# Design review: a minibinder for a PIN family toxin

The target was a putative toxin-antitoxin system toxin component, PIN family, from the DPANN group.

Target sequence: MQKAVLDTNILVSGILYEAGPQAKLLALARLGKFEVFLSVDIISELRSVLLRPKFNLTEREVDSAIKELLKFCKIIVPSEKLNVVKADPDDNAIIEAAVAGRAQFIVSGDKHLLDIKKFRDAKIVNTFEFFKELAEQTGH

Starting binder: DDEDFSEILEFIYEFFSNKKFYEDLAKFLKEPLKELKEEIEKGNASDDIKADYYFFLYVFLASRKEEREYLRQ

Structure prediction before any mutation:
């Protein structure tokens, strides 16, 4: 079972844009095709972003969306603080969760994360690269 | 929004839960996969087109693997 951490913008896009590739990514996780790890820091940032005025969501709507994620995502507790992306605690929280969960993948659209390519055993990929990895591993 | 997301999940769920439709799923996906691959080979496909291609390729391959495991029972 492949294990991944999704950055906050992947989660936001997957929740808000149902026809997009990130929504398809979350659908596979809901079907148990791979595992998604979350941490309290990731959930806190996701909530903060979804509550931004431009999305016009109530607290109830945001908390309902997060509750739906929690039905199939696993909460992990990071055991170490990292400073891999200088001065970006939200990106470092993504990496911290991946290390703690021993995730094989970090899925991100953020150039700063993607430019790392790999941290310890976690590959940092965008959404289409993640689907490609799943397809290649299944075809063997 | 929620309606379209639910429809996509129900479509995928039906194909993976109903073993007798694996051959139909493969036939259904064959032409979309060919068209998406041709778009990628043209060299200017968006990341969304690439994501759709590899998503459907994964669904095709995963359904074939599950069919083989089911038939081995």
């Amino acid at each position: 079972m492949q294990k991944a951490v999704l950055d906050t913008n992947i989660l936001v896009s997957g929740i808000l844009y149902e026809a997009g590739p990130q929504a398809k990514l979350l659908a596979l996780a809901r079907l148990g095709k791979f595992e998604v790890f979350l941490s309290v820091d990731i959930i806190s940032e996701l909530r903060s972003v979804l509550l931004r005025p431009k999305f016009n969501l109530t607290e109830r709507e945001v908390d309902s969306a997060i509750k739906e994620l929690l039905k199939f995502c696993k909460i992990i507790v990071p055991s170490e603080k990292l400073n891999v992306v200088k001065a970006d605690p939200d990106d470092n929280a993504i990496i911290e969760a991946a290390v703690a969960g021993r995730a094989q993948f970090i899925v991100s659209g953020d150039k700063h994360l993607l430019d790392i390519k790999k941290f310890r055993d976690a590959k940092i990929v965008n959404t289409f690269e993640f689907f490609k990895e799943l397809a290649e591993q299944t075809g063997h | 929004d929620d309606e379209d997301f639910s429809e996509i999940l129900e479509f995928i769920y039906e194909f993976f839960s109903n073993k007798k439709f694996y051959e139909d799923l493969a036939k259904f996906l064959k032409e979309p996969l060919k068209e998406l691959k041709e778009e990628i080979e043209k060299g200017n496909a968006s990341d969304d087109i690439k994501a759709d291609y590899y998503f459907f390729l994964y669904v095709f391959l995963a359904s074939r693997k599950e069919e083989r495991e089911y038939l081995r029972q």

All structures here were modeled, so every effect on binding is a prediction and not a measurement.

## 1. E3->Y and L9->K

With E3->Y and L9->K, the candidate was predicted to bind better than the starting design. In the binder's first helix, L9 had only grazed target A27, whereas K9 formed a salt bridge with target E18. In the opening loop, E3 had made no stable contact, and Y3 brushed target K24. The new charge pair was a plausible contributor, but neither substitution was tested alone. Both were carried forward.

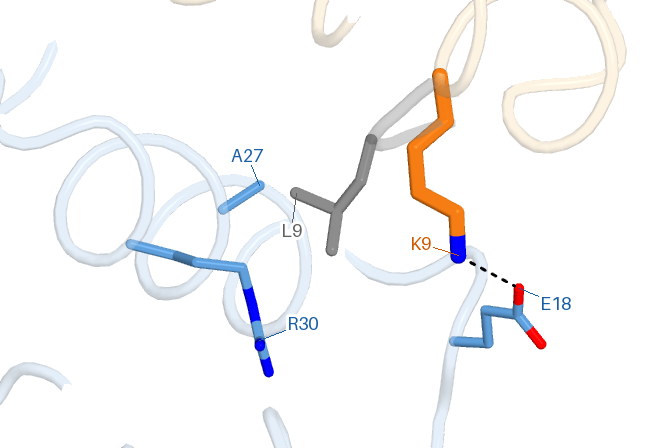
L9->K beside target E18, A27 and R30, with the old side chain in gray, the new one in orange and target residues in blue. The close-ups each come from a single predicted structure, whose polar contacts are dashed; the text follows the consensus of the predictions, so the two can differ.

## 2. A26->I

A26->I was predicted to bind far worse than the best design so far, and was dropped. Neither side chain at this site in the binder's second helix held a contact with the target, yet the salt bridge between binder E66 and target K33 disappeared. The bulkier, branched isoleucine may have shifted the binder's helices against one another.

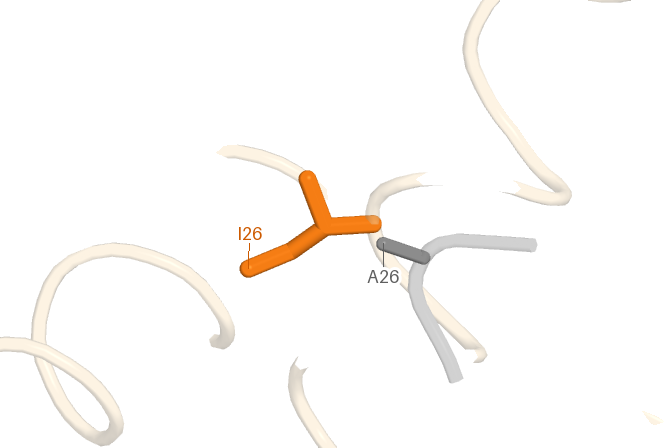
A26->I, with no target residue near enough to be drawn.

## 3. Y13->F

Y13->F gave a candidate predicted to bind worse than the best design so far, and it was set aside. From the first helix, Y13 had rested against target A27 and L31. Phenylalanine, which lacks the hydroxyl, kept those contacts and added target R30, so the contacts did not explain the decline.

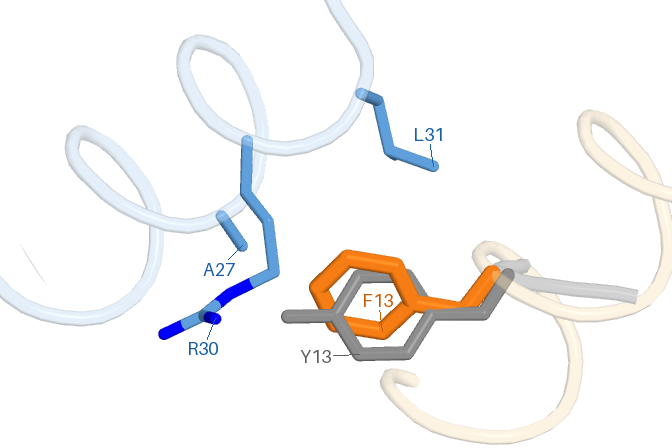
Y13->F with target A27, R30 and L31.

## 4. Y13->F and L61->K

Pairing Y13->F with L61->K led to a prediction of worse binding than the best design so far. F13 met target R30 and L31 but lost A27. In the third helix, L61 had lain against target A135 and T138; K61 stayed against T138 and hydrogen-bonded to the backbone of A135. Since Y13->F was also unfavorable alone, the lysine's own effect was unclear. Neither was kept.

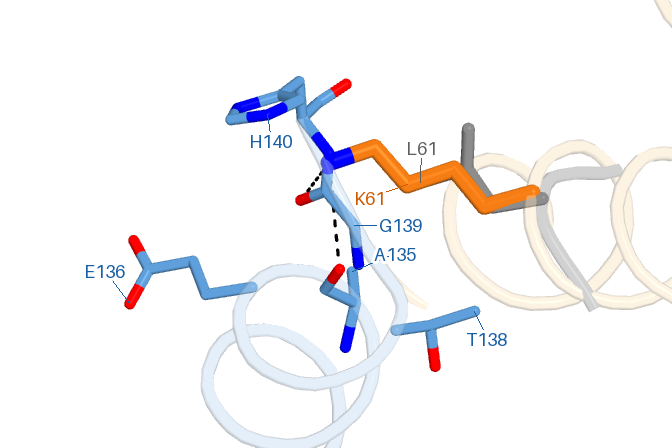
L61->K with target A135, E136, T138, G139 and H140.

## 5. L57->V

The L57->V candidate was predicted to bind worse than the best design so far. L57, in the third helix, had sat snugly against target A135, which the shorter valine hardly reached. Covering such a small target side chain probably required leucine's length, and valine also suits helices less well. Leucine stayed.

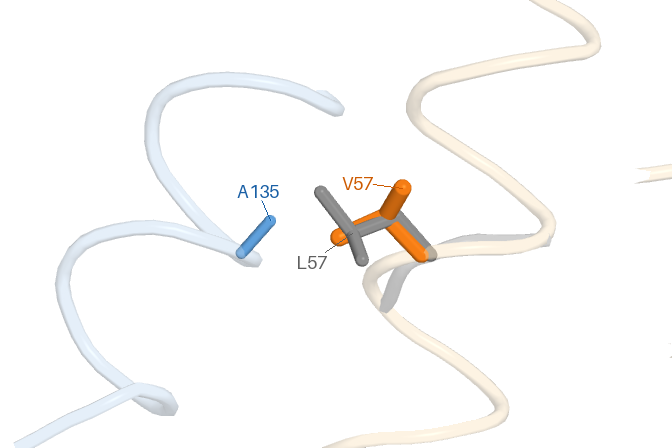
L57->V with target A135.

## 6. S6->A and D48->W

Together, S6->A and D48->W were predicted to bind far worse than the best design so far, and both were discarded. In the first helix, A6 lost the light touch that S6 had made with target E18. In the third, D48 had contacted target P21, and W48 spread across A19 and G20 as well. Removing an aspartate near the start of a helix may have destabilized it, but the effects of the two substitutions could not be separated.

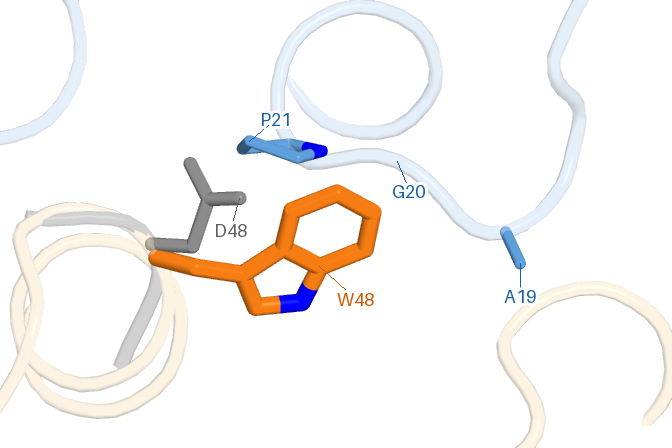
D48->W with target A19, G20 and P21.

## 7. E10->K and Y13->F

Far worse binding than the best design so far was predicted for E10->K with Y13->F. Position 10, in the first helix, had no stable target contact before or after, while F13 retained only target A27. Elsewhere, binder K9 lost its salt bridge to target E18, binder F5 left target K24, and binder Y58 left target K33.

The decline exceeded that of Y13->F alone, suggesting that E10->K added to it, perhaps by placing more positive charge beside binder K9 and near a lysine-rich target face. Neither was adopted.

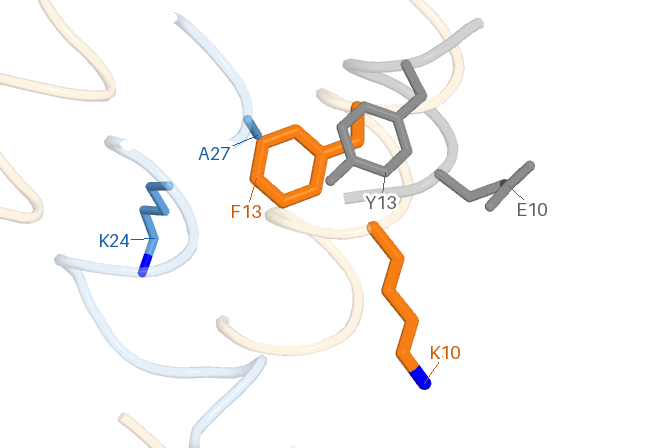
Y13->F and E10->K with target K24 and A27, the old binder laid onto the new pose.

## 8. F16->L and D52->A

The candidate carrying F16->L and D52->A was predicted to bind far worse than the best design so far, and could not be placed reliably on the target. In the first helix, F16 had covered target L31 and K33. In the third, D52 had formed a salt bridge with target K24. Losing the aromatic ring, the charge pair or both could have been responsible, and the original residues were retained.

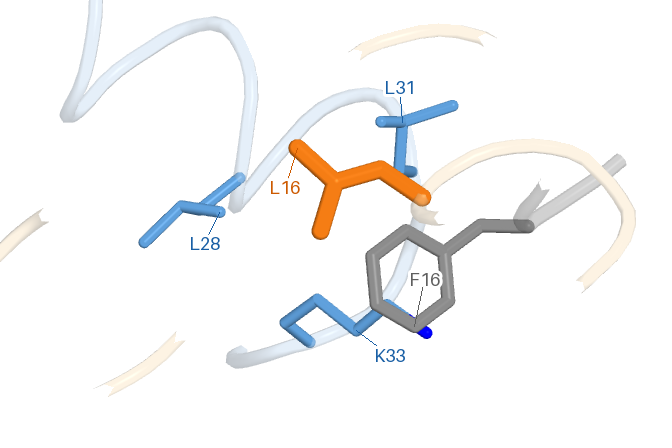
F16->L with target L28, L31 and K33.

## 9. Y58->W

For Y58->W, the prediction was far worse binding than the best design so far, with no trustworthy model of the complex. Y58 had projected from the third helix into a site lined by target L28, K33, L134, A135 and T138. Tyrosine seemed closely matched to that partly hydrophobic, partly polar space, which may have been too tight for tryptophan. Y58 remained.

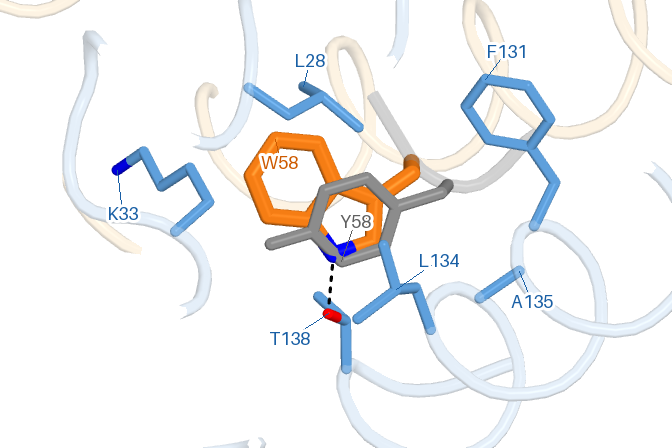
Y58->W with target L28, K33, F131, L134, A135 and T138.

## 10. Y3->K

Y3->K was predicted to bind far worse than the best design so far, and its position on the target became uncertain. Y3, in the opening loop, had only brushed target K24, so lost contact seemed too small an explanation. Repulsion between the lysines was a possibility, consistent with the earlier glutamate and tyrosine both being tolerated. Y3 was kept.

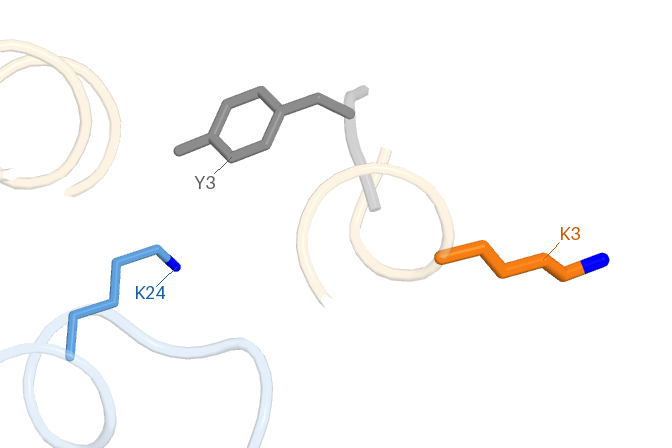
Y3->K with target K24, the variant laid onto the earlier design's pose.

## 11. F5->W and Y13->F

Combining F5->W with Y13->F produced a candidate predicted to bind far better than the best design so far. In the first helix, F5 had leaned on target K24. W5 kept that contact, extended over target E18 and A19, and hydrogen-bonded to the E18 backbone. F13 lay against target A27, R30 and L31, as in candidate 3.

That candidate differed only in lacking W5 and had been unfavorable, so the gain pointed to tryptophan. Its broad ring and NH donor, which phenylalanine lacks, appeared to suit the exposed backbone of this target loop. Both substitutions were carried forward.

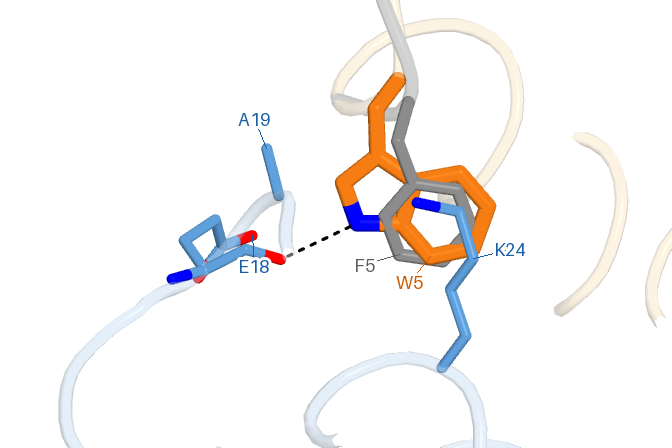
F5->W with target E18, A19 and K24.

## 12. A51->W

With A51->W, the binder was predicted to bind far worse than the best design so far, and no dependable complex emerged. A51, in the third helix, had nestled among target P21, F128 and F131. Its methyl group probably let the helix approach closely, leaving no room for a large ring. Alanine was retained.

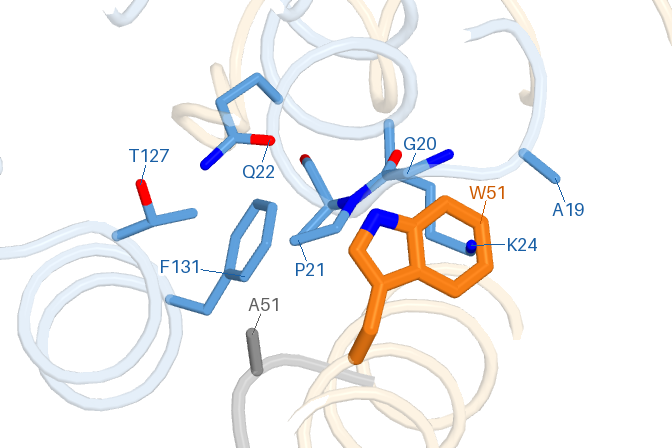
A51->W with target A19, G20, P21, Q22, K24, T127 and F131, the variant laid onto the earlier design's pose.

## 13. F16->W and Y54->L

F16->W and Y54->L together were predicted to bind far worse than the best design so far, leaving the binder's placement unresolved. F16 had bridged target L31 and K33 from the first helix, while Y54 had lain across target F128, F131 and K132 from the third. Tryptophan may have crowded the former site, or leucine may have covered the aromatic patch poorly. The pair could not distinguish these explanations and was dropped.

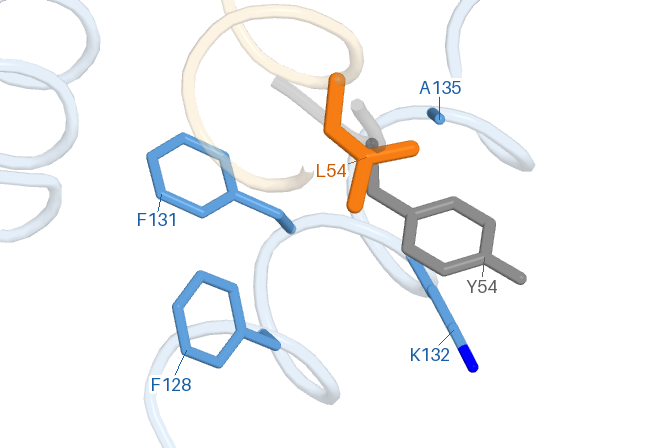
Y54->L with target F128, F131, K132 and A135.

## 14. F13->M and L61->W

The F13->M and L61->W candidate was predicted to bind worse than the best design so far. The flexible M13 kept target L31 but gave up the ring's contacts with A27 and R30. W61 stayed against target T138 and traded A135 for G139, while binder W5 no longer lay against target E18. Thinner packing along the first helix may have mattered, though neither substitution was isolated. Both were discarded.

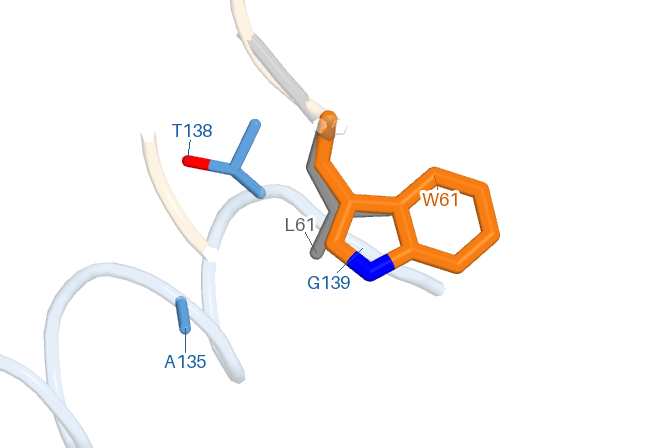
L61->W with target A135, T138 and G139.

## 15. S17->R

S17->R was predicted to bind better than the best design so far, and was carried forward. S17, in the first helix, had scarcely reached target L31, whereas R17 settled against it. No salt bridge appeared, so the benefit probably came from arginine's long hydrocarbon stem covering the leucine.

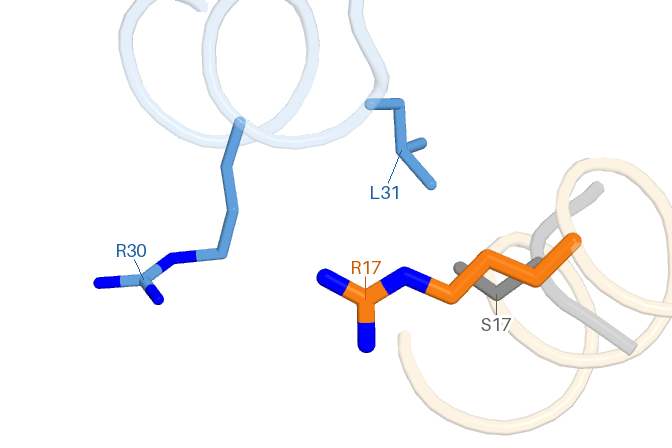
S17->R with target R30 and L31.

## 16. Y58->V

Y58->V resulted in a prediction of far worse binding than the best design so far, without a reliable placement on the target. Valine was probably too short to span target L28, K33, L134, A135 and T138 as Y58 had. With tryptophan also disfavored, the site appeared to select for size and shape more than for hydrophobicity. Y58 stayed.

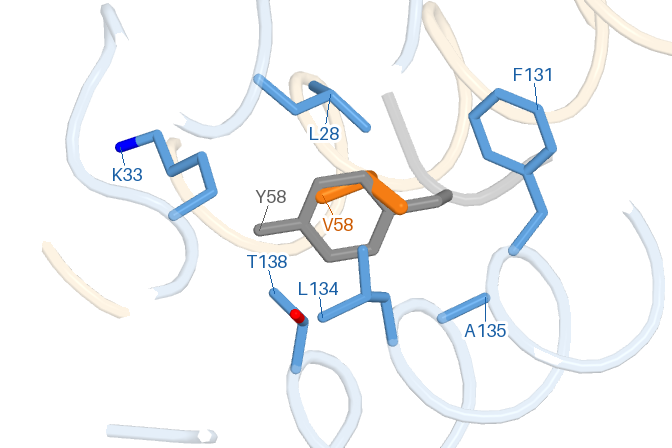
Y58->V with target L28, K33, F131, L134, A135 and T138.

## The resulting design

Candidate 15 was the best overall, carrying E3->Y, F5->W, L9->K, Y13->F and S17->R. It was predicted to bind far better than the starting design, with a confidently modeled interface, although Y3 and K9 were not among its steady contacts.

Final binder: DDYDWSEIKEFIFEFFRNKKFYEDLAKFLKEPLKELKEEIEKGNASDDIKADYYFFLYVFLASRKEEREYLRQ

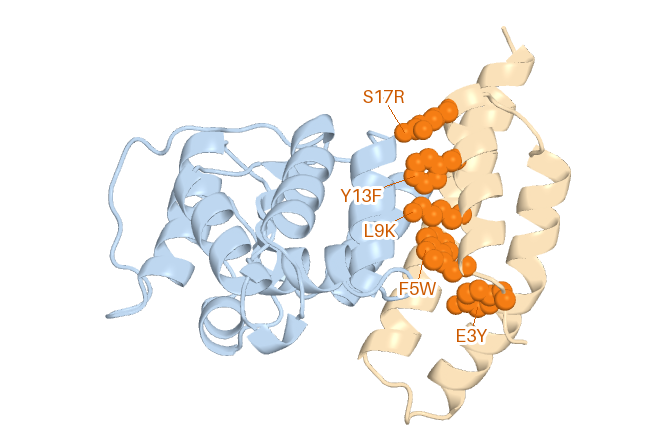
The whole final complex, with the target in pale blue, the binder in pale orange and side chains that differ from the start as orange spheres.

## What this target wants from a binder

The predictions favored preserving the binder's third helix: a small A51 among target P21, F128 and F131, tyrosine at 58 between target L28 and L134, and leucine at 57 to reach target A135. Binder Y54 and F55 supplied aromatic cover around target F131, L61 met target A135 and T138, and the acidic D52 and E66 paired with target K24 and K33, though none of these was tested alone.

Along the first helix, the predictions favored tryptophan at 5 against the target's E18 and A19 loop, and a long side chain such as arginine at 17 against target L31. Binder F13 and F16 also covered that leucine, but phenylalanine at 13 was never shown to improve on tyrosine.

They disfavored bulk at binder position 51, a larger or much smaller residue at 58, isoleucine at 26, and lysine at 3 and probably 10. Extra contacts alone did not ensure better predicted binding, and even positions away from the target could unsettle the modeled interface.